Biochemist: A phenylalanine sits on a helix at this site, with a tyrosine and a methionine nearby. The target is a protein adenylyltransferase, with this sequence: MDAISTLKEHEKLIRQKFGVKRIGIFGSFARGEEREDSDLDVLVEFEEGQKTFDNYMDLKFYLEDLFGRDVDLVTEKALKRQLKDIIMKEVVYA

The starting design is a 66-residue minibinder: MSEKVKELIYEFIELINEFYPDEVINTERAVKKFERFLKRKGVSPDDIREAVIIIRLFIEELKKNQ

Computed backbone of the complex, before any changes:
């Protein structure tokens, strides 16, 4: 399964249902280094006023069901400054 | 309750804290999300019930500081 292609196919529903502004993949899946047991690393930015605990958790569950694996769902605000530069260089947006 | 469940409780607490300053979290909705979170990790019903008590108390304590 090509993770970024799958994410792109569902992007419109994700934006509408969870109030997402943009969503991307980073980490091993973005680098093509994923293993069979790798978690999927996802970076999300919510629309203004849509960053809620409910939207975050529902999106996480949705993505885990879609990809059939654990998803590490990270918001841009939660990124530590040192990691932010590294992650933003490798992220592939849907 | 196992060390794995304790780690999952701390993980969920960290998620709540990411949203708490900017959002009034609905306790019962958060508890339902937590139950689903644990169930997906294969946690037993008995351990889920115990962990829910802890999360409910944590959320209610946060509300006292508002």

How do they meet?

Structural biologist: The binder's first helix lies against target F53, Y56 and M57, while its second runs from F53 to F61, meeting several acidic residues. All structures and outcomes here come from comparing computed models, with nothing measured.

Biochemist: What does L to I at position 15, in the binder's first helix, do?

Structural biologist: It is predicted to improve binding. Leucine touches only target Y56, whereas isoleucine also reaches F53 and M57, so its branching probably fits this hydrophobic patch better. Binder D22 also gains a salt bridge to target K77. This becomes the best design so far.

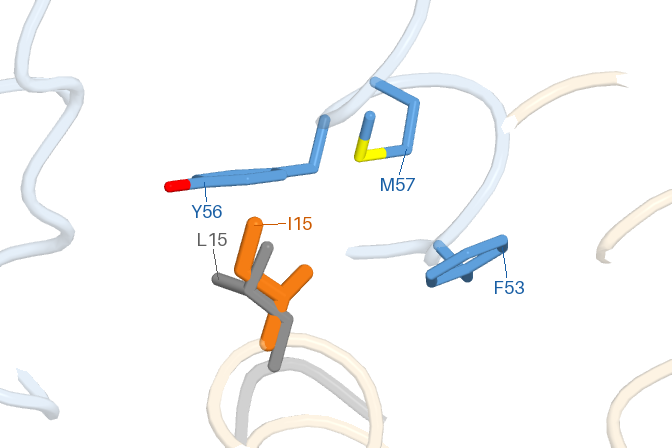
L to I at position 15, with the old side chain gray, the new one orange, and target F53, Y56 and M57 blue. These views use one predicted model apiece and draw its polar contacts as dashes; the text follows the consensus of the predictions, so the two can differ.

Biochemist: Building on that, what about F to W at position 37 and R to L at position 40, in the second helix?

Structural biologist: This candidate is predicted to bind more weakly. W37 keeps the contacts with target K60 and F61 and adds a hydrogen bond to E64, but L40 gives up arginine's hold on F61, E64 and D65. The lost salt bridges may outweigh the gain.

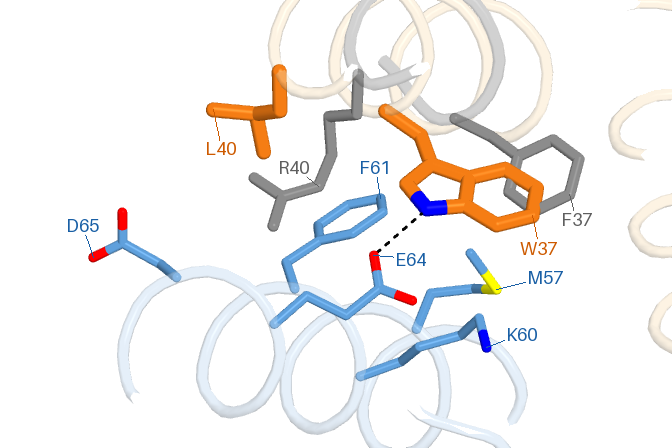
F to W at position 37 and R to L at position 40, near target K60, F61, E64 and D65.

Biochemist: And F to M at position 12 with I to W at position 15, in the first helix?

Structural biologist: Together they are predicted to impair binding severely. M12 loses phenylalanine's contacts with target F53 and M57. W15 hydrogen-bonds to target Y56 but also leaves F53, and uncovering that ring is plausibly costly.

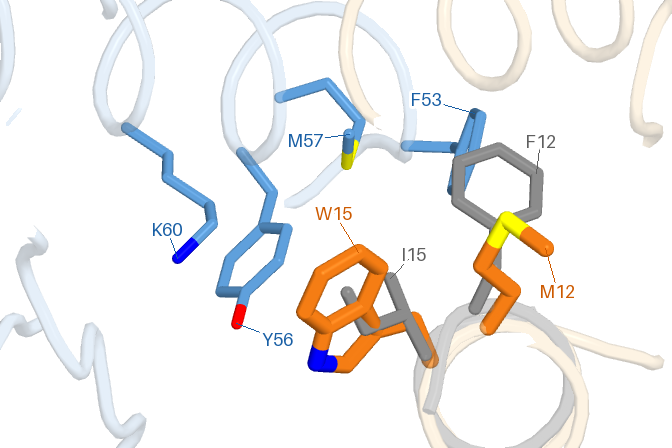
F to M at position 12 and I to W at position 15, near target F53, Y56 and M57.

Biochemist: Suppose we combine E to R at position 18, F to K at position 19 and R to H at position 36?

Structural biologist: Binding is predicted to be far worse. Binder F19 rests against target K51, T52, F53 and Y56, whereas lysine offers only a backbone hydrogen bond to K51. R18 hydrogen-bonds to target Y56, and H36 loses the salt bridge to D65. The missing ring is a likely contributor.

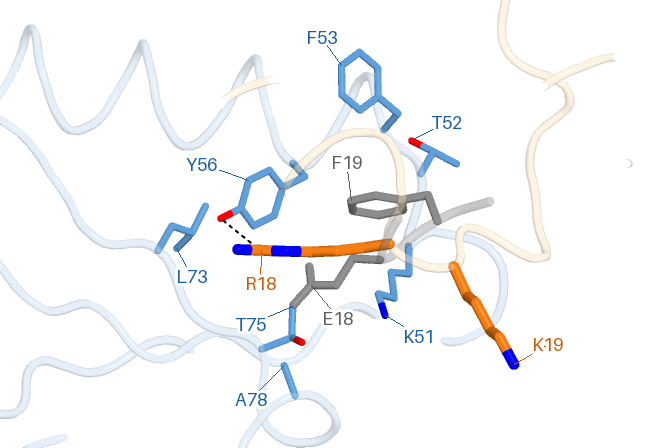
E to R at position 18 and F to K at position 19, near target K51, F53 and Y56.

Biochemist: How about D to E at position 22, in the connecting loop, and R to K at position 40?

Structural biologist: Predicted binding hardly changes, so neither is kept. E22 loses the salt bridge to target K77. K40 drops the one to E64 but still meets F61 and pairs with D65, which may suffice.

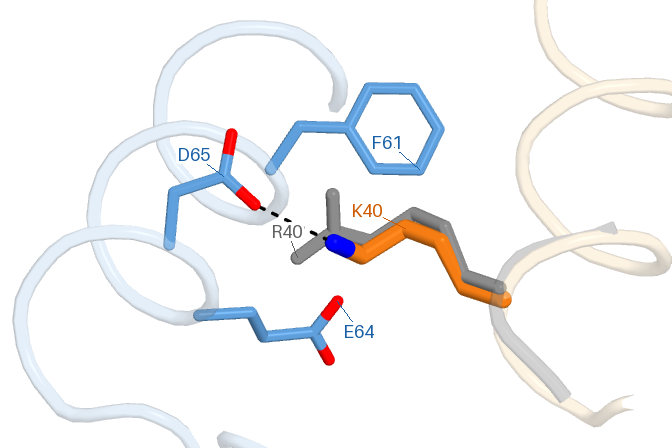
R to K at position 40, near target F61, E64 and D65.

Biochemist: What follows from E to Y at position 18, F to L at position 19 and K to N at position 41?

Structural biologist: The candidate is predicted to bind much more weakly. Y18 finds target V74 and A78, but the smaller L19 misses T52, and uncharged N41, on the second helix, forfeits the salt bridge to D70. Their separate costs are unresolved.

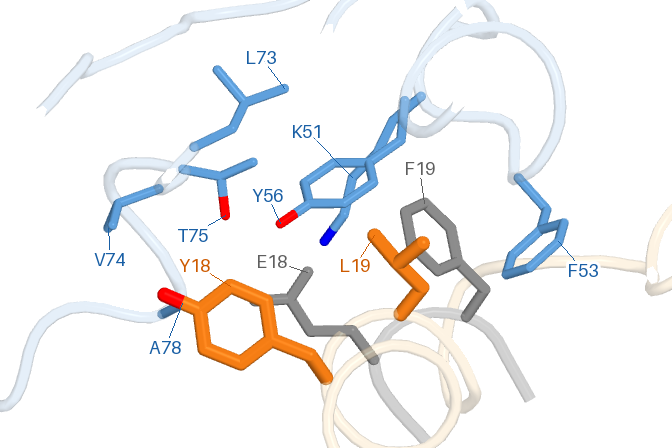
E to Y at position 18 and F to L at position 19, near target F53, Y56, V74 and A78.

Biochemist: Does R to E at position 36, a charge reversal in the second helix, matter?

Structural biologist: It is predicted to bind about equally well, and is not carried forward. The salt bridge to target D65 disappears while contact with F61 persists, suggesting that this charge pair is dispensable.

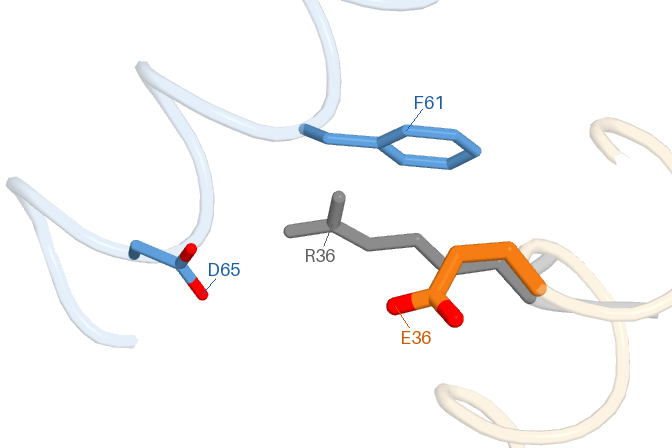
R to E at position 36, near target F61 and D65.

Biochemist: And F to E at position 12?

Structural biologist: That alone is predicted to impair binding greatly. Phenylalanine nestles against target F53 and M57, which glutamate only grazes. A carboxylate is presumably a poor partner for these nonpolar side chains.

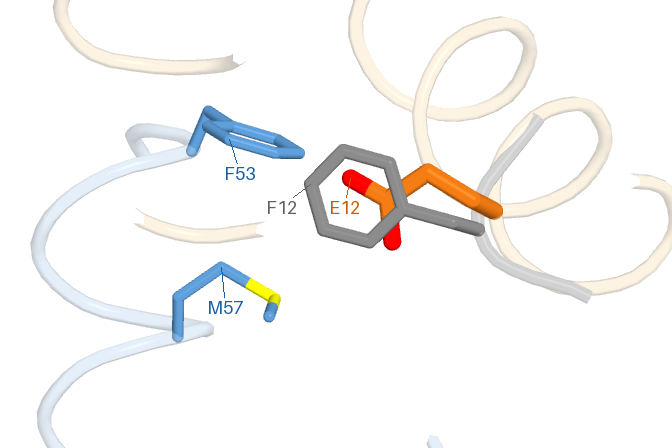
F to E at position 12, near target F53 and M57.

Biochemist: What about A to S at position 30, in the second helix?

Structural biologist: No real change in binding is predicted, so alanine stays. The more polar serine loosens the contact with target F53, apparently at little cost.

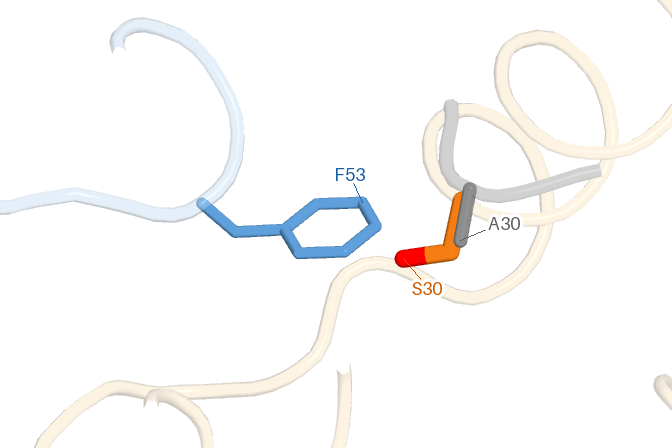
A to S at position 30, near target F53.

Biochemist: In the first helix, what of I to V at position 16 with F to W at position 19?

Structural biologist: This pair is predicted to bind far worse. Both positions keep their target partners, although binder A30 loses touch with F53. The contacts don't explain so large a drop; tryptophan may be too bulky to sit well.

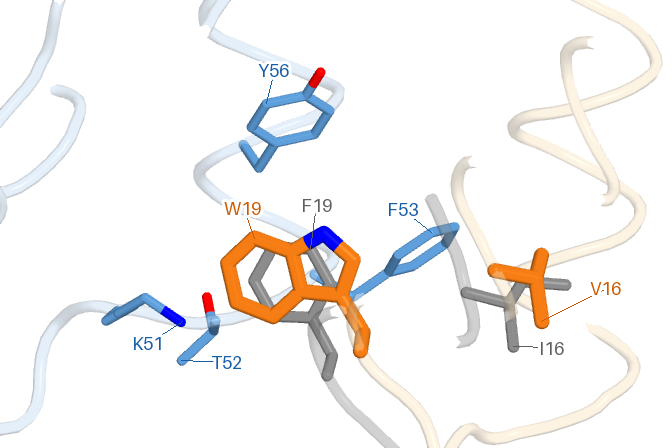
I to V at position 16 and F to W at position 19, near target K51, T52, F53 and Y56.

Biochemist: In the second helix, what of K to Y at position 33 with K to R at position 41?

Structural biologist: This candidate is predicted to bind more tightly and becomes the best design so far. Like lysine, Y33 spans target F53, D54, M57 and F61, but it trades a salt bridge to D58 for hydrogen bonds to D54 and D58. A ring with a hydroxyl seems suited to this mixed surface. R41 keeps the pairing with target D70 and adds E64, despite approaching the positive K60. Either substitution could be responsible.

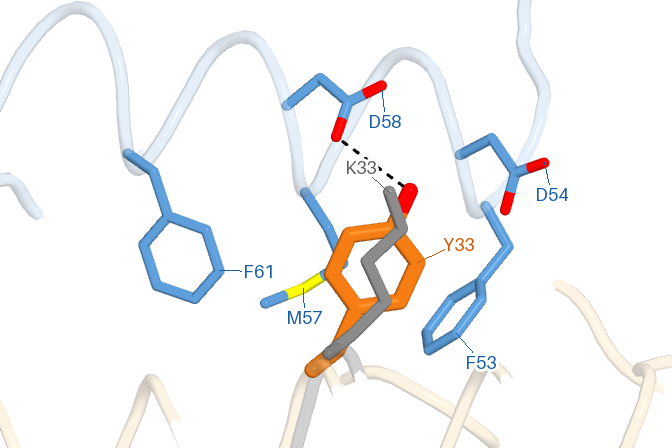
K to Y at position 33, near target F53, D54, M57, D58 and F61.

Biochemist: And E to M at position 7, in the first helix?

Structural biologist: Predicted binding stays level, and glutamate remains. Neither side chain makes lasting contact with the target.

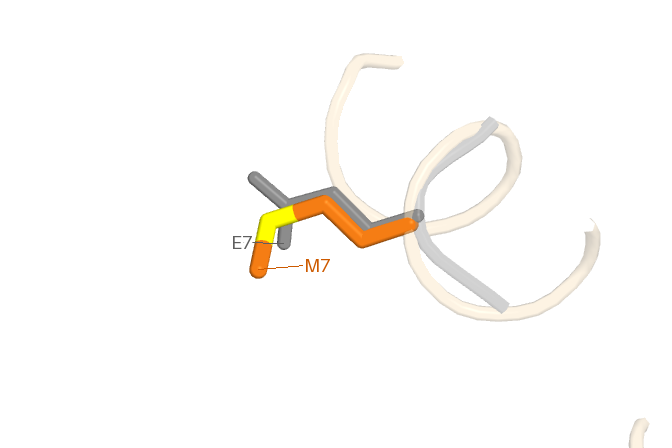
E to M at position 7, with no target residue close enough to show.

Biochemist: What happens with A to T at position 30, R to E at position 36 and, in a loop, V to A at position 43?

Structural biologist: They are predicted to improve binding, and all three enter the best design so far. T30 still touches target F53, E36 keeps F61 while losing D65, and position 43 stays off the interface. Binder I15 even loses target M57, and Y33 its hydrogen bond to D54, so the contacts leave the gain unexplained.

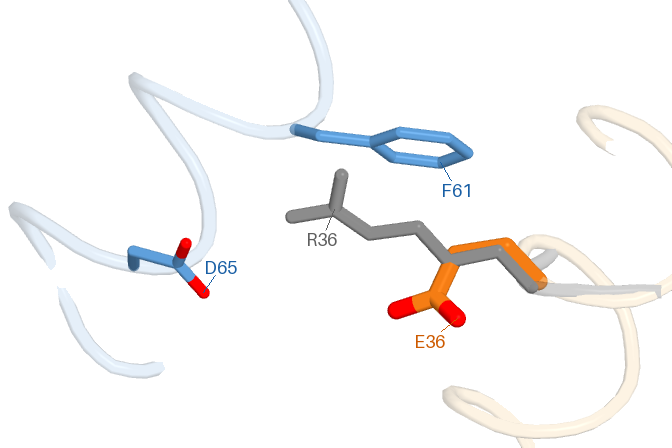
R to E at position 36, near target F61 and D65.

Biochemist: How do I to D at position 15 and F to M at position 19 fare?

Structural biologist: Weaker binding is predicted. D15 hydrogen-bonds to target Y56 but abandons F53, and M19 misses T52. Putting a charge and a flexible chain here probably covers the hydrophobic patch less well.

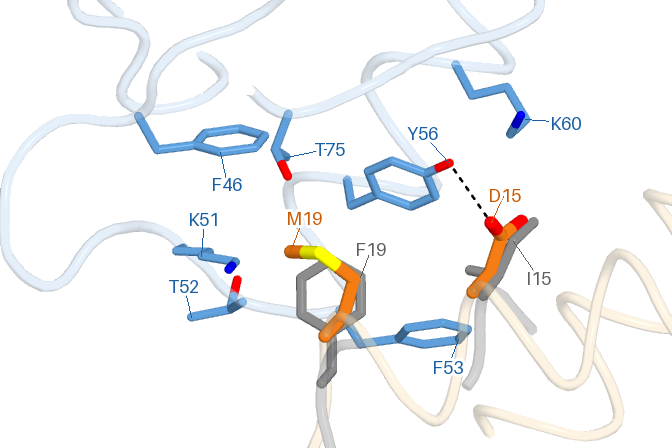
I to D at position 15 and F to M at position 19, near target T52, F53 and Y56.

Biochemist: And I to V at position 16 with K to R at position 39, in the second helix?

Structural biologist: The candidate is predicted to bind much as before and is set aside. V16 rests on target F53, which isoleucine now only brushes, and neither residue at 39 engages the target. This points to W19 as the earlier problem, though the surrounding design differs.

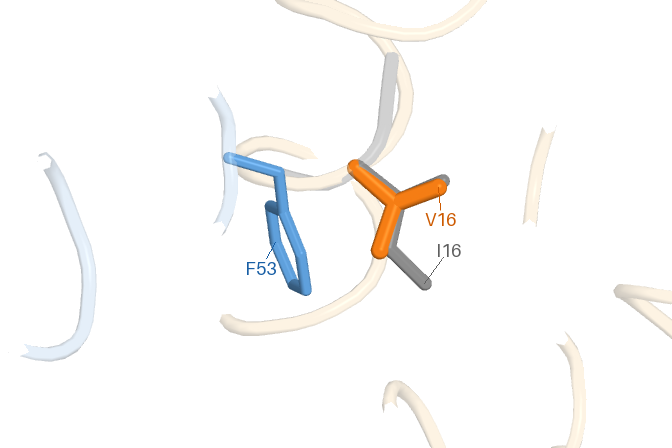
I to V at position 16, near target F53.

Biochemist: What about I to S at position 16?

Structural biologist: It leaves predicted binding essentially unchanged, so isoleucine stays. Serine contacts target F53 while binder T30 loses it. Position 16 apparently needs little bulk.

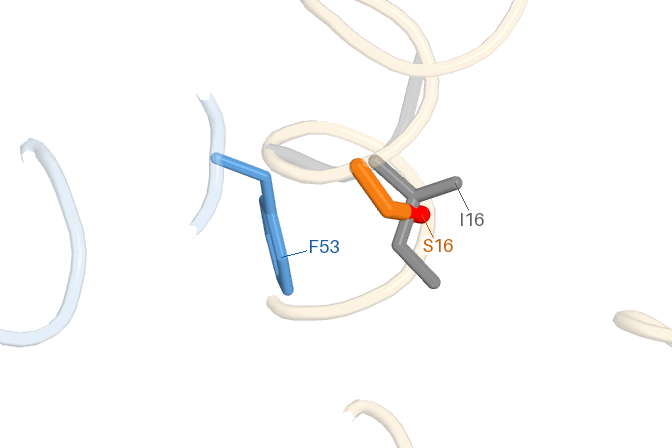
I to S at position 16, near target F53.

Biochemist: And E to L at position 18?

Structural biologist: Binding is predicted to be similar, and glutamate is retained. Leucine gives up a salt bridge to target K51 and a hydrogen bond to T75. Its contact with Y56 and backbone hydrogen bond to K51 may compensate.

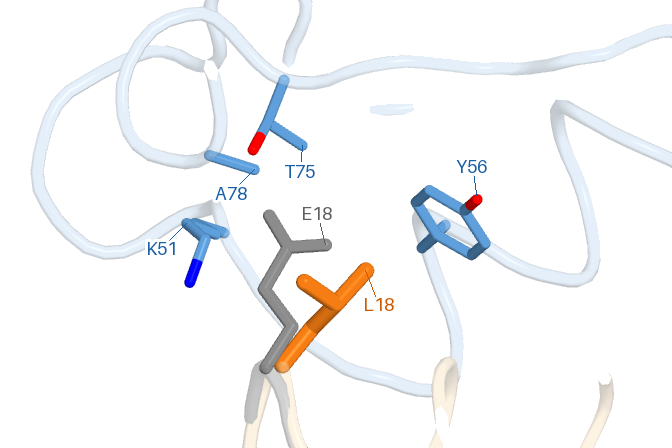
E to L at position 18, near target K51, Y56, T75 and A78.

Biochemist: Which design comes out best overall?

Structural biologist: The one carrying I15, T30, Y33, E36, R41 and A43, which is predicted to bind far better than the start: MSEKVKELIYEFIEIINEFYPDEVINTERTVKYFEEFLKRRGASPDDIREAVIIIRLFIEELKKNQ

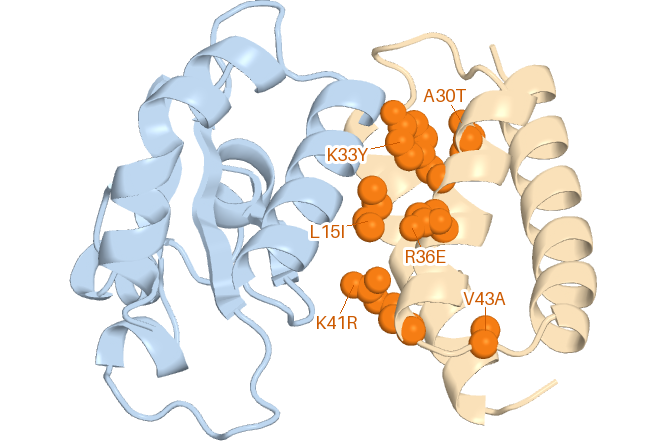
The final complex, with the target pale blue, the binder pale orange and side chains that differ from the start as orange spheres.

Biochemist: So what does this target want from a binder?

Structural biologist: The predictions favor close hydrophobic cover over target F53, Y56 and M57, supplied by phenylalanines at binder positions 12 and 19 and isoleucine at 15. On the second helix, they favor tyrosine at 33 together with arginine at 41, while retaining F37 against target F61 and a positive residue at 40 near E64 and D65. Binder positions 7, 16, 18, 30 and 36 tolerate some variation. The predictions argue against a charge at 12 and, less directly, against tryptophan or aspartate at 15 and leucine at 40. Every candidate replacing binder F19 is predicted to bind worse, though each also carries other substitutions.